Interviewer: The target is a carrier domain-containing protein from Actinomycetes: MVVRERLAAMVATASDGAVTAKEALAATVPLSALGVTSLAQMRLIDAVETEFGVEIDLSGEGFDLLDDLDALERYIAASGRSGS

The starting binder is a nanobody: EVQLVESGGGLVQAGGSLRLFCAASGFTEPILYMAWLRQAPGKRREWVAYITLFGRTKYADSVRDRFTISRDNAKNTVSLQMNSLKPEDTAIYFCAALTVLTRYSPESEEAYEHWGQGTQVTVSS

A model of the two together, with the target as the first chain:
Amino acid sequence: MVVRERLAAMVATASDGAVTAKEALAATVPLSALGVTSLAQMRLIDAVETEFGVEIDLSGEGFDLLDDLDALERYIAASGRSGS
Amino acid sequence: EVQLVESGGGLVQAGGSLRLFCAASGFTEPILYMAWLRQAPGKRREWVAYITLFGRTKYADSVRDRFTISRDNAKNTVSLQMNSLKPEDTAIYFCAALTVLTRYSPESEEAYEHWGQGTQVTVSS
């Protein structure tokens, strides 16, 4: 399974189904605009950090990752690479 | 009515320890971050530490390894154990809380929507 699909499933779980995996994959607006609440965002952070061994820092840019599965996927990929 | 009440401030000699305590009441939503910030005379208020709903912590570089934040979610309380205190730690210490995430970093005062009145910590040389 591709990481993007896994992340969409995590959004669905974190939001208690308020945003489905299908809706998250097809999103053309920020996930928060679809109903992903702050509590759901906190659950998503915890799930992503636990599964992928990354750290998400809520410093503006890190906050924007929570609205965009493609950005979050890229962040995870970048965090898993060795140094140059 | 939402309320944060700090306690535990006081005068202590350099190298000493102090424990701050903050009790939250009246919240109807989970508190996502609880934090301590401080304001020294003539300076901007600065973030000291936070602890999330899930127990993750972060510290300002100036207090790392000397201060420990801890939280009791059942009681909605947070504490700050301050060891190896220095005169530069002298400040009013504020408890703060947020229930809604924004683009403001939890390391900045702008992220916090609820504040206590502050408790004075004075470290003499």

How does it sit?

Designer: Numbering each chain sequentially, binder Leu32, Tyr33, Thr52, Phe54 and Leu101 surround the target's helical Met42, while binder Arg56, Lys58 and Arg103 pair with acidic side chains. All structures and binding outcomes here are predictions, unsupported by experiment. Each design mutates the best binder so far, the reference.

Interviewer: What about L32Y/T99I/L101I?

Designer: Both leucines contact target Ser38 and Met42, and Thr99 grazes Ser38. Predicted binding is greatly reduced. No reliable pose emerges, so the cause is unclear.

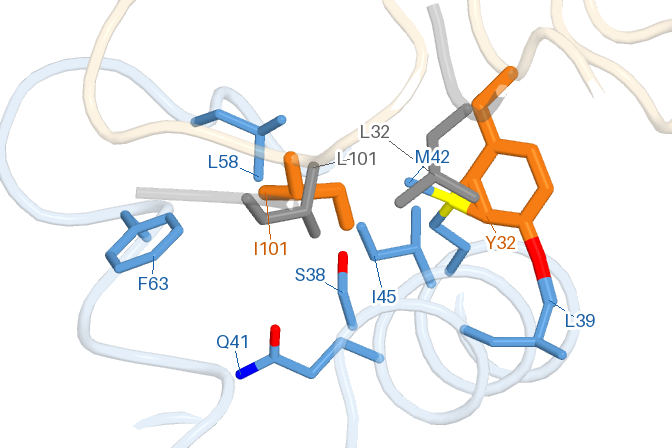
L101I and L32Y near target Ser38 and Met42, with old side chains gray, new ones orange and target residues blue. Here and below, any dashes link polar atoms that lie close in one sampled model; the description keeps to bonds found in a majority of the models.

Interviewer: And R56K alone?

Designer: Arg56, in CDR2, forms salt bridges with target Asp46 and Glu49. The mutation is expected to help, and this becomes the reference. Lysine keeps only the Glu49 bridge, so the contacts don't explain the gain.

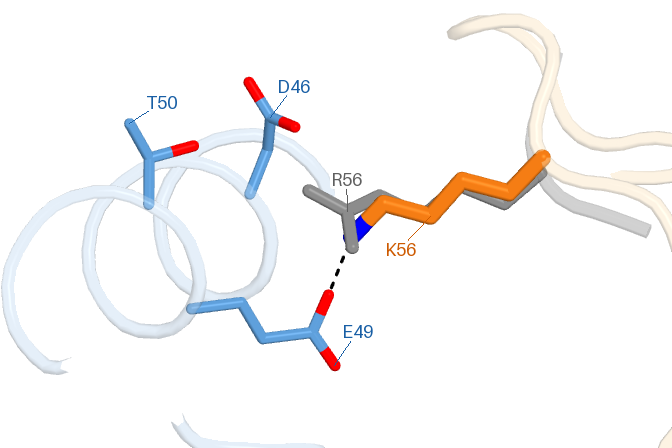
R56K beside target Asp46 and Glu49.

Interviewer: What does T99P/V100H/Y104G do?

Designer: In CDR3, Thr99 and Val100 brush target Ser38, and Tyr104 brushes Leu58. This is expected to be a much weaker binder. It cannot be placed confidently; proline's rigidity or glycine's flexibility may disturb the loop.

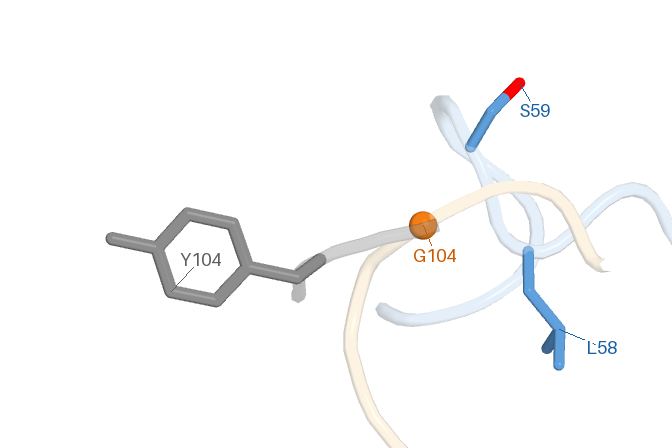
Y104G near target Leu58 and Ser59.

Interviewer: How about T52R/K56R/E107G?

Designer: Thr52 rests on target Met42, Lys56 pairs with Glu49, and Glu107 has no lasting contact. Predicted binding is improved, and all three carry forward. Arg52 still touches Met42 while bridging to target Asp46 and Glu49, and Arg56 also pairs with Glu49. A long, positively tipped side chain at 52 plausibly suits this hydrophobic spot edged with acids, though its contribution isn't isolated.

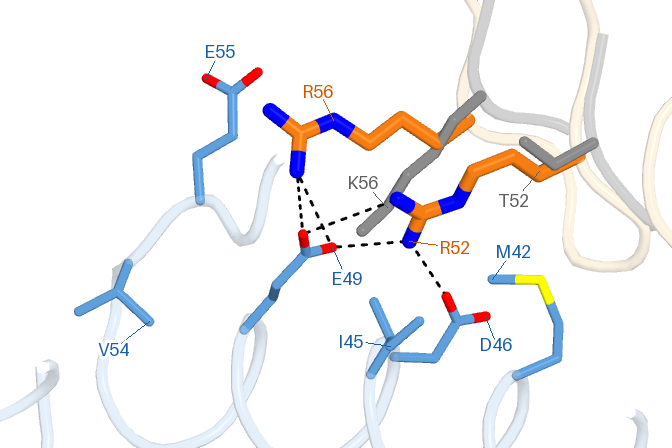
T52R and K56R near target Met42, Asp46 and Glu49.

Interviewer: And Y33W/R56Y/L101Q?

Designer: Tyr33 contacts target Met42 and Leu58, Arg56 pairs with Glu49, and Leu101 lies against Ser38, Gln41, Leu58 and Phe63. The combination is expected to hurt badly. There is no dependable pose; added bulk, lost charge or a polar group among hydrophobic neighbours could each matter.

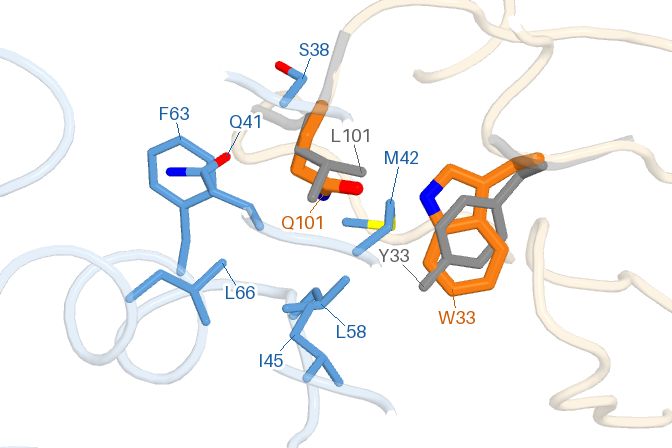
L101Q and Y33W near target Met42, Leu58 and Phe63.

Interviewer: What happens with R56L/V100M/R103Y?

Designer: Arg56 pairs with target Glu49, and Val100 grazes Ser38. Arg103 touches target Phe63, bridges to Asp64 and shares a backbone hydrogen bond with Gly60. Predicted binding is sharply reduced. Leu56 hardly reaches Glu49, while Tyr103 keeps Phe63 and hydrogen-bonds to Asp64. Removing two positive charges probably suits this acidic surface poorly.

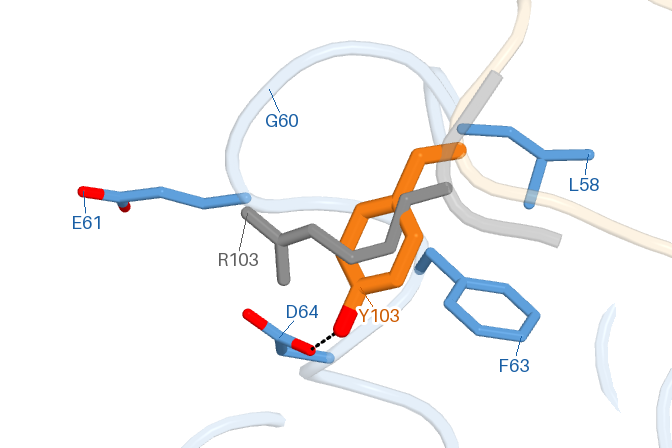
R103Y near target Gly60, Phe63 and Asp64.

Interviewer: And L32K by itself?

Designer: Leu32, in CDR1, covers target Ser38, Leu39 and Met42. The design is expected to be a weaker binder. Lys32 loses Leu39, and binder Leu101 gains Met42 but loses its Ser38 hydrogen bond and its contacts with Gln41 and Leu58. A charge seems to fit this largely hydrophobic patch less well.

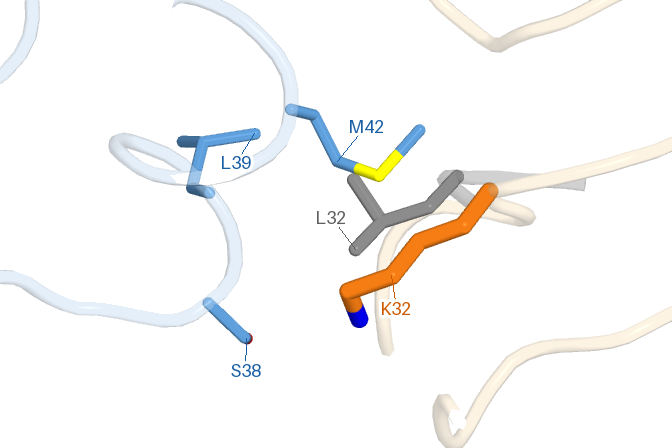
L32K beside target Ser38, Leu39 and Met42.

Interviewer: What about R56K/R103N/Y104R?

Designer: Arg56 pairs with target Glu49, Arg103 engages Gly60, Phe63 and Asp64, and Tyr104 skims Leu58. Predicted binding is improved, making this the reference. Lys56 retains the bridge, Asn103 keeps only Phe63, and Arg104 still just skims Leu58. The gain isn't evident from these contacts, although R56K is also favored alone in the starting design.

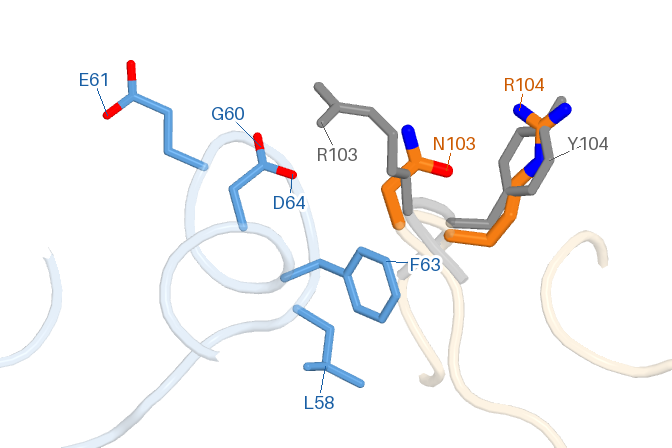
R103N and Y104R near target Leu58, Phe63 and Asp64.

Interviewer: How does L32V/T99L/P106V fare?

Designer: Leu32 covers target Ser38, Leu39 and Met42, Thr99 grazes Ser38, and Pro106 rests on Leu58. These mutations are expected to hurt greatly. Val106 adds a backbone hydrogen bond to Leu58, but Val32 reaches only Met42, and binder Arg52 loses target Asp46. The losses along the helix may outweigh the gains.

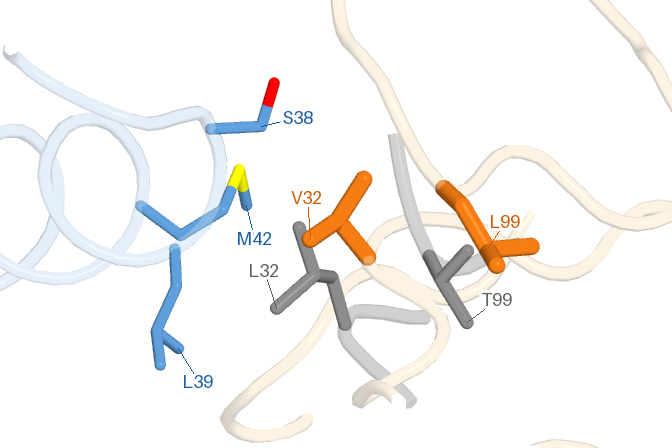
L32V and T99L near target Ser38, Leu39 and Met42.

Interviewer: And L53R/K56L/L101F?

Designer: Leu53 brushes target Leu39 and Met42, Lys56 pairs with Glu49, and Leu101 fits against Gln41, Leu58 and Phe63. A far weaker binder is expected. Without a trustworthy pose, crowding at 101 and the lost charge at 56 are only possible explanations.

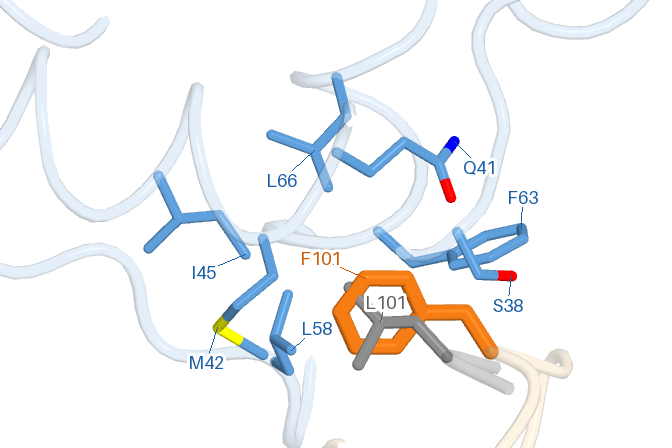
L101F near target Gln41, Leu58 and Phe63.

Interviewer: What of L32Y/Y33I/N103V?

Designer: Leu32 covers target Ser38, Leu39 and Met42, Tyr33 spans Met42 and Leu58, and Asn103 touches Phe63. Predicted binding is greatly reduced. Tyr32 keeps only Met42, Ile33 makes no stable contact, and Val103 leaves Phe63. Thinner hydrophobic packing is the likely cost.

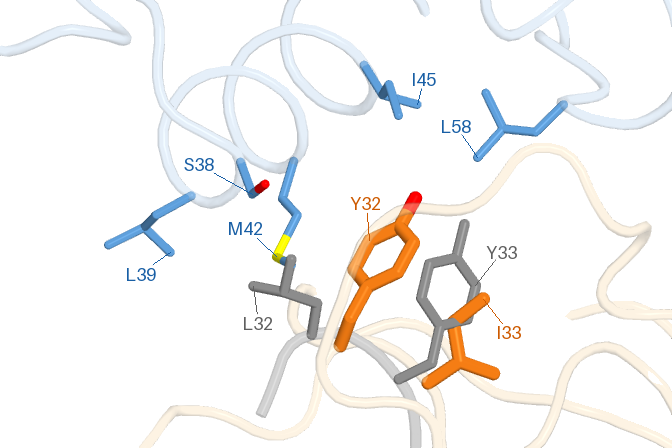
L32Y and Y33I near target Leu39, Met42 and Leu58.

Interviewer: And L98I/N103R/P106S?

Designer: Leu98 has no persistent contact, Asn103 touches target Phe63, and Pro106 rests on Leu58. This is expected to be a much weaker binder. Arg103 regains target Gly60 and Asp64, but Ser106 scarcely meets Leu58. Losing proline's packing or stiffness may matter, as may an indirect effect of Ile98.

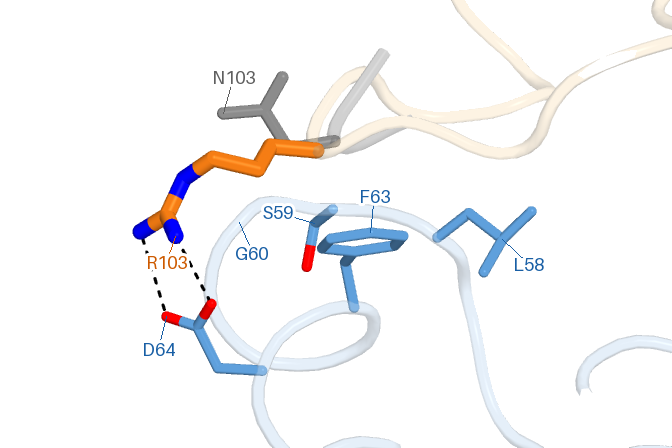
N103R near target Gly60, Phe63 and Asp64.

Interviewer: What about T99P/N103R/R104Y?

Designer: Thr99 grazes target Ser38, Asn103 touches Phe63, and Arg104 skims Leu58. The set is expected to hurt badly. Arg103 again recovers its partners, while Pro99 has no regular contact. Proline may strain the loop, but the other two mutations also undo part of an earlier favorable set.

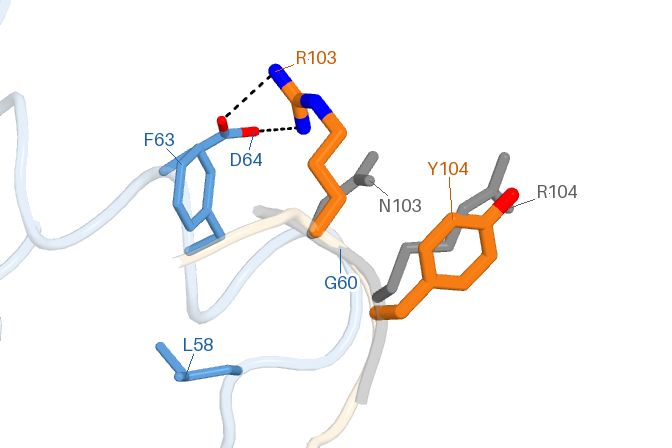
N103R and R104Y near target Leu58, Phe63 and Asp64.

Interviewer: How about L32I/Y33E/F54V?

Designer: All three original residues touch target Met42, with Phe54 also lying against Arg43 and Asp46. Predicted binding is sharply reduced. Ile32 preserves leucine's contacts, but Glu33 only grazes Met42 and Val54 keeps just Asp46. Losing both rings probably leaves Met42 poorly covered.

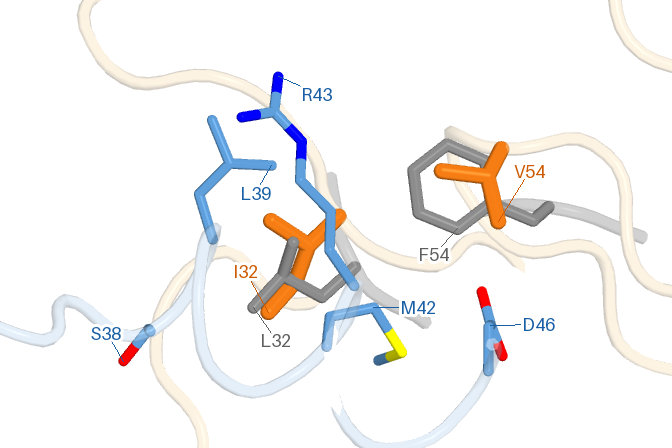
L32I and F54V near target Met42, Arg43 and Asp46.

Interviewer: And F54W/T99Y/L101I?

Designer: Phe54 lies on target Met42, Arg43 and Asp46, Thr99 brushes Ser38, and Leu101 meets Gln41, Leu58 and Phe63. A much weaker binder is expected. Those contacts all persist, and Ile101 even adds packing on Ser38 and Met42, so they leave the result unexplained.

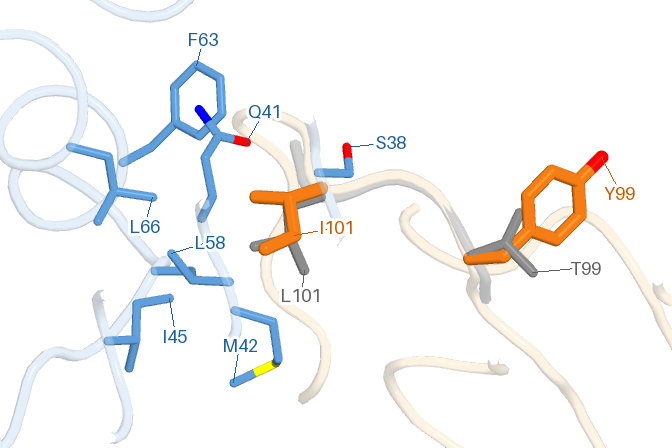
L101I and T99Y near target Ser38, Met42 and Phe63.

Interviewer: What does Y33G/F54Y/S105K do?

Designer: Tyr33 spans target Met42 and Leu58, Phe54 lies along the Met42 helix, and Ser105 touches Ser59. Predicted binding is greatly reduced. Tyr54 and Lys105 keep their positions' contacts, but Gly33 loses both, and binder Arg52 releases target Asp46. New salt bridges elsewhere apparently cannot make up for these losses.

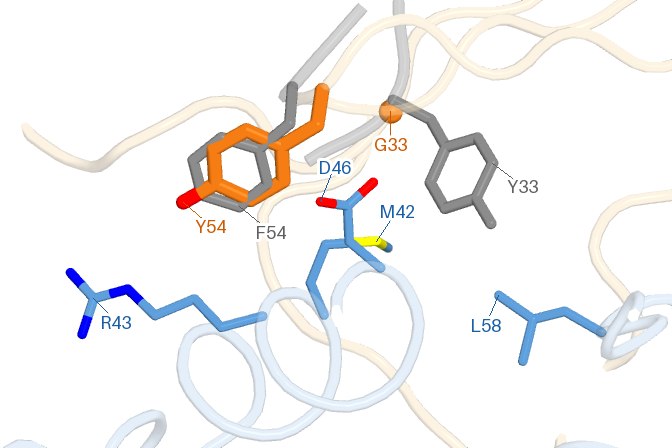
F54Y and Y33G near target Met42, Asp46 and Leu58.

Interviewer: Which design comes out best overall?

Designer: The one carrying T52R/R56K/R103N/Y104R/E107G, expected to be a far stronger binder than the start: EVQLVESGGGLVQAGGSLRLFCAASGFTEPILYMAWLRQAPGKRREWVAYIRLFGKTKYADSVRDRFTISRDNAKNTVSLQMNSLKPEDTAIYFCAALTVLTNRSPGSEEAYEHWGQGTQVTVSS

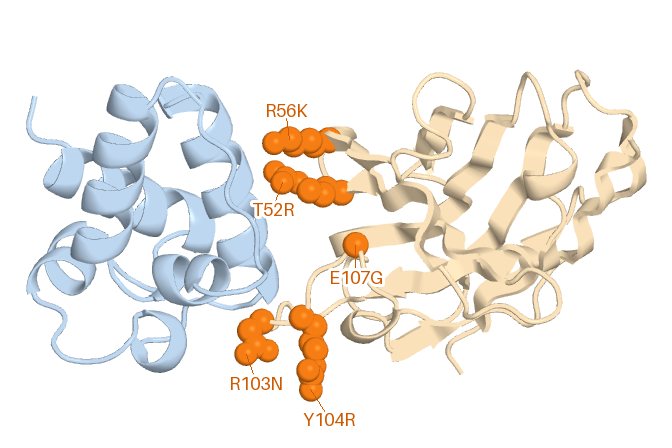
The whole complex, with the target pale blue, the binder pale orange and side chains that differ from the start as orange spheres.

Interviewer: So what does this target want from a binder?

Designer: The predictions favor hydrophobic cover over target Leu39, Met42, Leu58 and Phe63. The binder supplies it with leucines at 32 and 101, aromatic rings at 33 and 54, and Pro106, while Leu101's backbone hydrogen-bonds to target Ser38. Alongside, they favor positive side chains, with binder Arg52 reaching target Asp46 and Glu49, and Lys56 sharing Glu49. A salt bridge from binder position 103 appears optional.

They disfavor lysine at 32 and sets that strip away the rings, remove the charge at 56, or replace Thr99, Leu101 or Pro106. Most of those mutations come in groups, so individual blame is uncertain. Extra contacts alone don't ensure better predicted binding; the favored designs preserve the hydrophobic core and match the acids around it.